Student: The target is a MoaD/ThiS family protein from a Nitrososphaerales archaeon: MIKVKAYGHLAKALGKAELEIDKSEIKVKDILALITSSDTNKSRFSPLTVLIAINGVEISALNREDTIVKSGDELTLIPITHGG

The starting design is a 68-residue minibinder: SDEEILRKMEAKLKEMAELARKKPGSPEAMARIVNEMITAVEVGDKLPPDLREKLEKKMKRVLKIVRQ

How does it sit?

Tutor: Its second and third helices lie across the target's strands and loops. The binder's Met37, Ile38, Met59 and Leu63 cover a hydrophobic patch formed by the target's Leu51, Ile78 and Ile80. Toward one side, binder Glu56 meets the target's tail at His82; toward the other, binder Met30, Val66 and Arg67 gather around target Glu58. All structures and binding outcomes here are predicted, not measured.

Student: Take the starting design as the reference and change Met37 to Val. Which binds more tightly?

Tutor: The reference, by prediction. From the second helix, Met37 reaches the target's Leu51 and Ile78, while valine touches only Leu51. It is probably too short to span the patch.

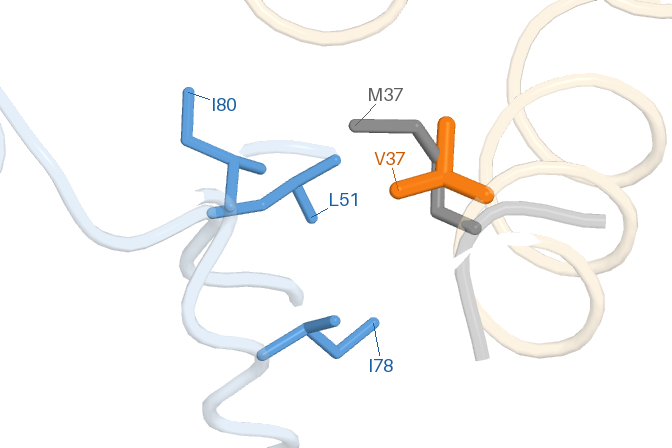
Met37 to Val near target Leu51, Ile78 and Ile80, with the old side chain gray, the new one orange and target residues blue. Throughout, dashed lines are the polar contacts of just the one model drawn; the description keeps to bonds found in a majority of the models.

Student: True or false: Ala31 to Ser weakens binding.

Tutor: False; predicted binding is about the same. Both small side chains only graze target Gly56 from the second helix, and the added hydroxyl finds no partner on the target.

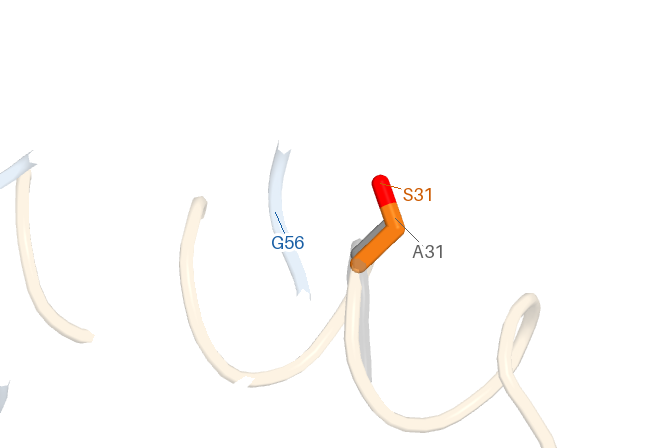
Ala31 to Ser beside target Gly56.

Student: Suppose we change Arg67 to Pro. What happens?

Tutor: Predicted binding drops sharply. At the end of the third helix, Arg67 hydrogen-bonds to the backbone of target Pro47 and Val50, forms a salt bridge with Glu58 and rests against Ser60. Proline cannot supply those polar bonds and may distort the helix end. This candidate has no reliable placement on the target.

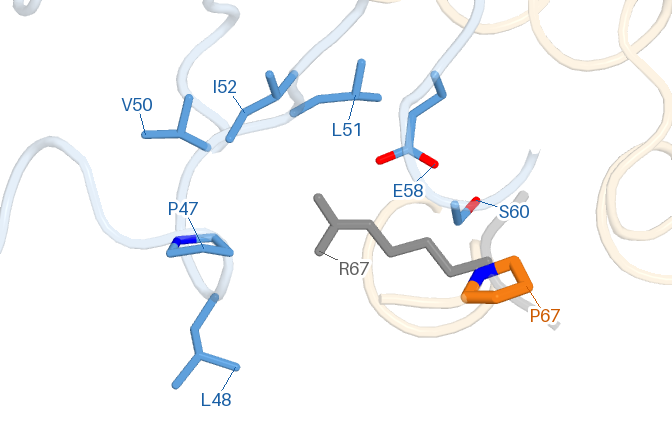
Arg67 to Pro, with target Pro47, Val50, Glu58 and Ser60.

Student: Compare Glu56 to Pro with the reference. Which holds on better?

Tutor: The reference, by a wide predicted margin. Glu56 lies against target Thr81 and His82 and hydrogen-bonds to the His82 backbone. With proline, the binding arrangement is uncertain. Proline lacks the amide hydrogen a helix needs, so a disturbed third helix could matter as much as the lost bond.

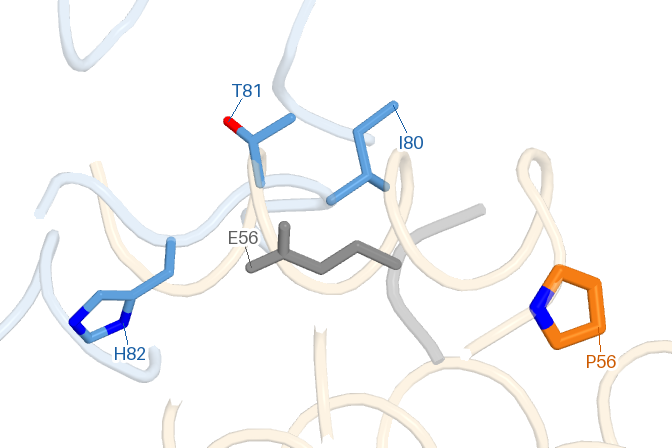
Glu56 to Pro, laid onto the earlier design's pose, near target Ile80, Thr81 and His82.

Student: True or false: Arg67 to Met binds less well.

Tutor: True, in the prediction. Methionine only brushes target Pro47, Glu58, Ser60 and Arg64, without arginine's hydrogen bonds or salt bridge. Since it is long and suits helices, the missing charged head is the likely cause.

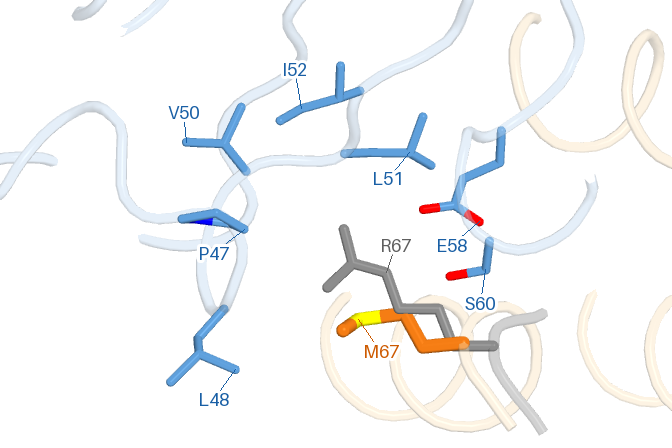
Arg67 to Met, with target Pro47, Val50, Glu58 and Ser60.

Student: And what does Arg67 to Asn do?

Tutor: Computed binding decreases. Asparagine is polar but short and neutral, and just skims target Glu58, Ser60 and Arg64. Binder Val66 gains a backbone hydrogen bond to Ser60, apparently too little compensation. This site seems to need reach and positive charge together.

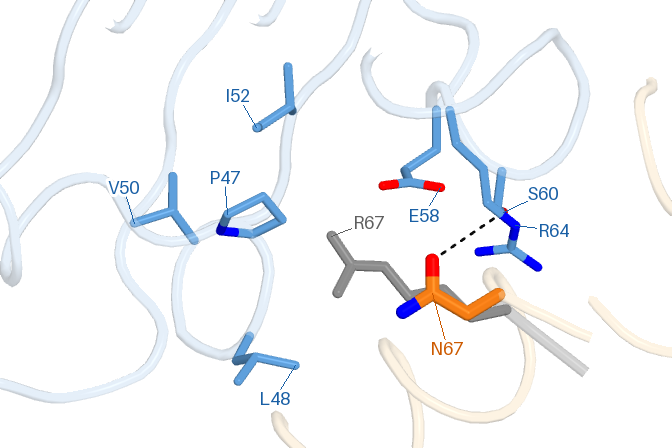
Arg67 to Asn, with target Glu58, Ser60 and Arg64.

Student: Which binds better, Lys60 to Gln or the reference?

Tutor: Neither; they are predicted to be about equal. Both lean on target Ile80 from the third helix, and glutamine also touches Thr81. Lysine's charge appears dispensable here.

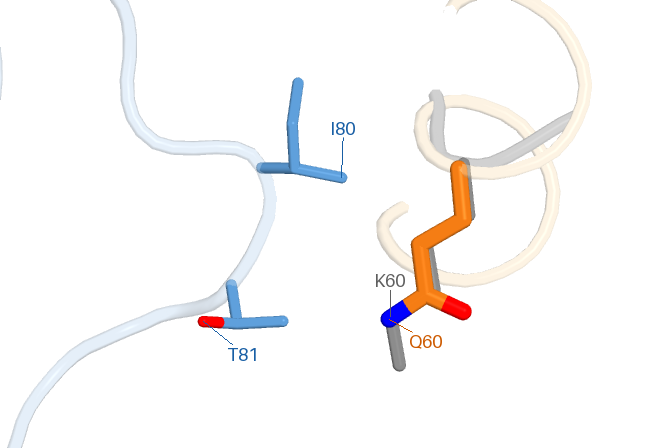
Lys60 to Gln beside target Ile80 and Thr81.

Student: True or false: Val41 to Ala costs affinity.

Tutor: False; expected affinity hardly moves. Valine, in the second helix, sits against target Pro79, while alanine only grazes Ile78 and Pro79. Binder Glu56 gains contact with target Ile80, and binder Leu63 with Glu58, which may offset the loss.

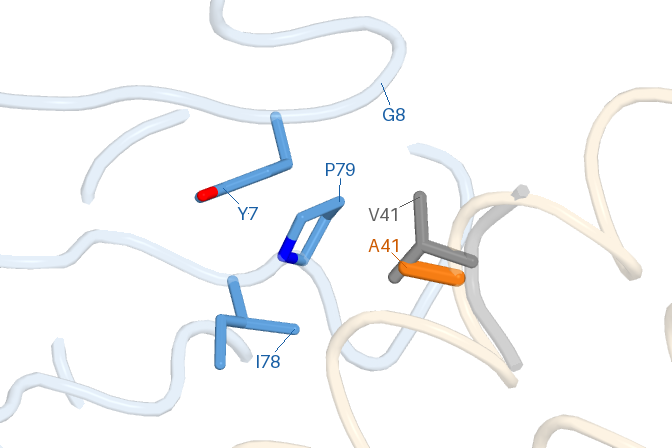
Val41 to Ala near target Ile78 and Pro79.

Student: What happens with Ala31 to Arg?

Tutor: Predicted binding increases, and this candidate becomes the reference. Where alanine hardly reached the target, arginine lies along Gly56 and hydrogen-bonds to the backbone of Asn55. Binder Leu63 also picks up target Glu58. Length plausibly lets arginine reach a loop that serine could not engage.

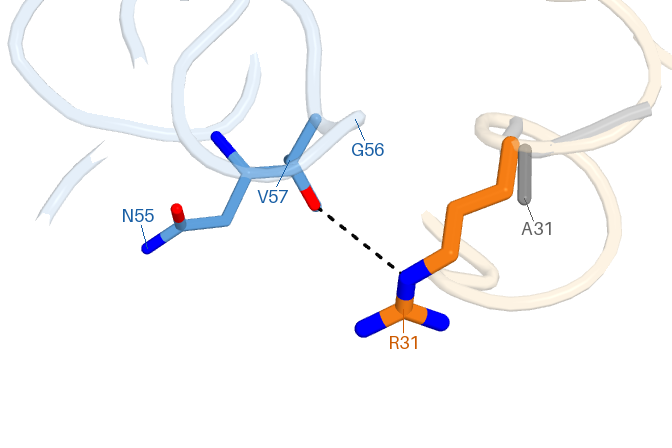
Arg31 in place of Ala, beside target Asn55, Gly56 and Val57.

Student: Compare Met59 to Lys with that reference. Which is tighter?

Tutor: The mutant is predicted to be, so it carries forward. Lysine keeps methionine's contact from the third helix to target Ile80 and adds hydrogen bonds to the backbone of Pro79 and Ile80. Its carbon chain suits the greasy side chain, while its amine can satisfy exposed carbonyls.

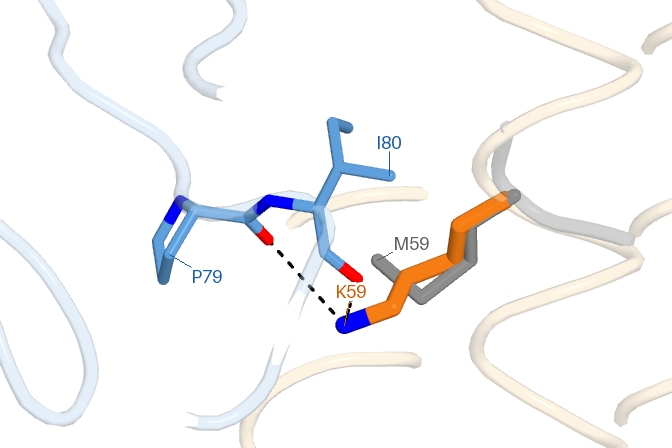
Met59 to Lys beside target Pro79 and Ile80.

Student: True or false: Arg31 to Ala together with Lys59 to Phe weakens binding.

Tutor: True, and the predicted loss is large. Ala31 withdraws from target Gly56. Phe59 touches Ile78 and Ile80, but its ring cannot make lysine's hydrogen bonds. Binder Val34 gains target Ala53, yet Met37 loses Ile78 and Arg67 loses its packing against Glu58 and Ser60. Both mutations remove earlier gains, so neither can take all the blame.

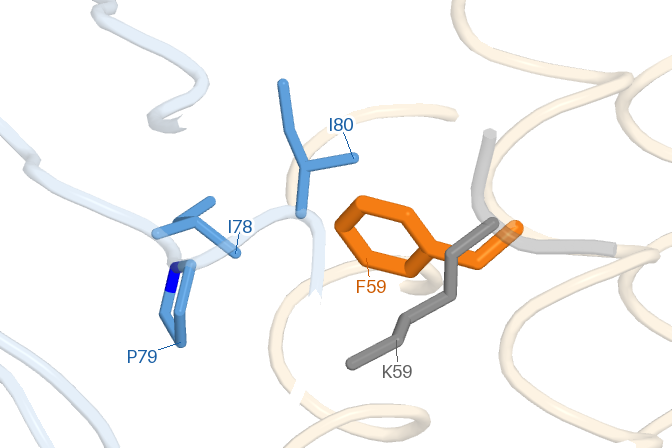
Lys59 to Phe near target Ile78, Pro79 and Ile80.

Student: Suppose we introduce Val66 to Met?

Tutor: Modelled binding improves, making this the reference. Near the end of the third helix, valine touches only target Glu58. Methionine keeps that contact and extends to Leu51, probably covering more of the hydrophobic patch.

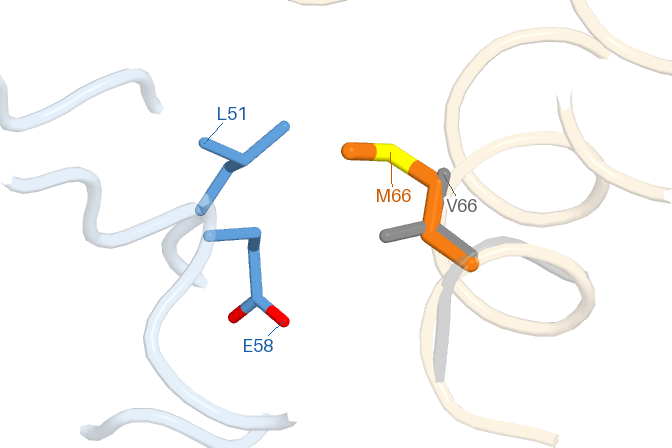
Val66 to Met beside target Leu51 and Glu58.

Student: Which binds better, the reference or a candidate with both Val34 to Thr and Lys60 to Met?

Tutor: The candidate, by prediction, and both mutations are kept. In the second helix, position 34 trades contact with target Ala53 for a hydrogen bond to the Gly56 backbone, as threonine adds a hydroxyl to a valine-like shape. Met60 retains target Ile80 and adds Thr49, and binder Met30 regains contact with Glu58. Either mutation, or both, could be responsible.

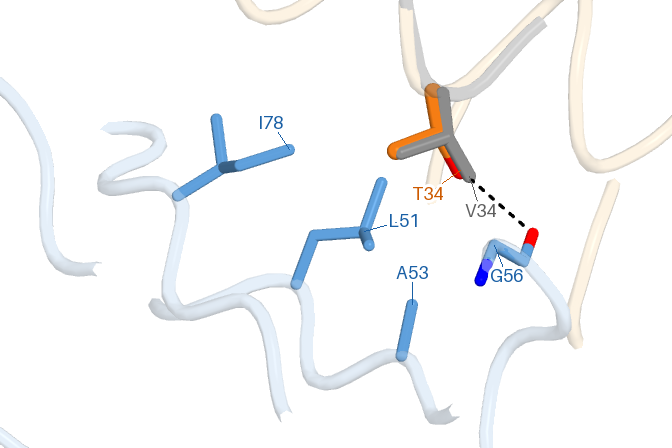
Val34 to Thr near target Ala53 and Gly56.

Student: True or false: Arg52 to Tyr plus Lys59 to Tyr binds less well.

Tutor: True; it is expected to bind far less well. In the third helix, Tyr52 touches target His82 as arginine did. Tyr59 keeps Ile80 but loses both backbone bonds. Binder Thr34 gains packing on target Gly56, while Arg31 loses its bond to Asn55 and Met60 leaves Thr49. An aromatic ring may fit poorly at 59, though neither ring was tested alone.

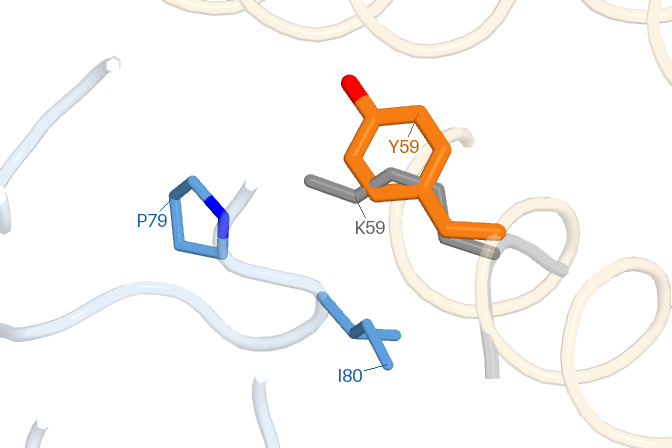
Lys59 to Tyr beside target Pro79 and Ile80.

Student: What about Met30 to Asn with Leu63 to Glu?

Tutor: Predicted binding falls steeply. In the second helix, Met30 covers target Val57, Glu58 and Ala61; asparagine keeps Val57 and hydrogen-bonds to the Glu58 backbone. In the third, Glu63 still touches target Leu51 and Ile80 but loses Glu58. Binder Met37, Met60 and Met66 each lose a contact, despite some gains elsewhere. A negative charge on a hydrophobic patch near Glu58 is plausibly costly, but the two effects cannot be separated.

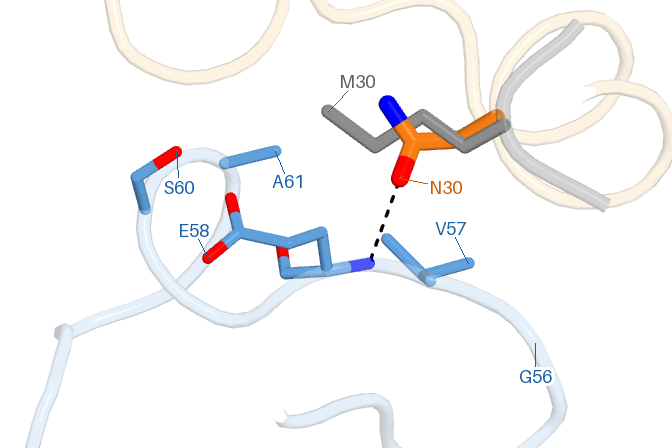
Met30 to Asn near target Val57, Glu58 and Ala61.

Student: Compare Asp45 to Glu with the reference. Which is tighter?

Tutor: Neither; they look equivalent in the predictions, so the reference stays. From the second helix, aspartate skims target Gly8 and His82, and glutamate only Gly8. The position seems peripheral, and its charge is unchanged.

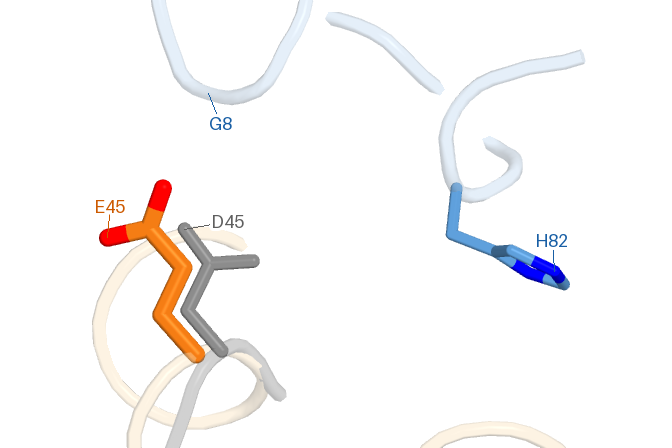
Asp45 to Glu near target Gly8 and His82.

Student: Which design is best overall?

Tutor: The one carrying Ala31 to Arg, Val34 to Thr, Met59 to Lys, Lys60 to Met and Val66 to Met. It is predicted to bind far better than the start, with a confidently modelled interface: SDEEILRKMEAKLKEMAELARKKPGSPEAMRRITNEMITAVEVGDKLPPDLREKLEKKKMRVLKIMRQ

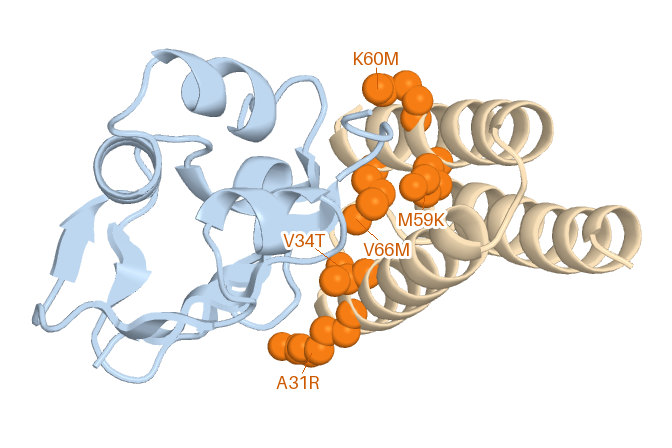
The final complex, with the target pale blue, the binder pale orange and side chains that differ from the start as orange spheres.

Student: So what does this target want from a binder?

Tutor: The predictions favor hydrophobic cover over the target's Leu51, Ile78 and Ile80, with long methionines at binder positions 37 and 66 alongside Ile38 and Leu63. Around that, they favor hydrogen bonds to exposed target backbone: Arg31 to Asn55, Lys59 to Pro79 and Ile80, and Arg67 to Pro47 and Val50, with its salt bridge to Glu58. Thr34 and Met60 are supported only as a pair, while positions 41 and 45 tolerate the modest changes tried.

They disfavor shortening Met37, replacing Arg67 and putting proline at 56 or 67. On the weaker evidence of paired mutations, they also disfavor aromatic rings at 59 and polar replacements for Met30 and Leu63.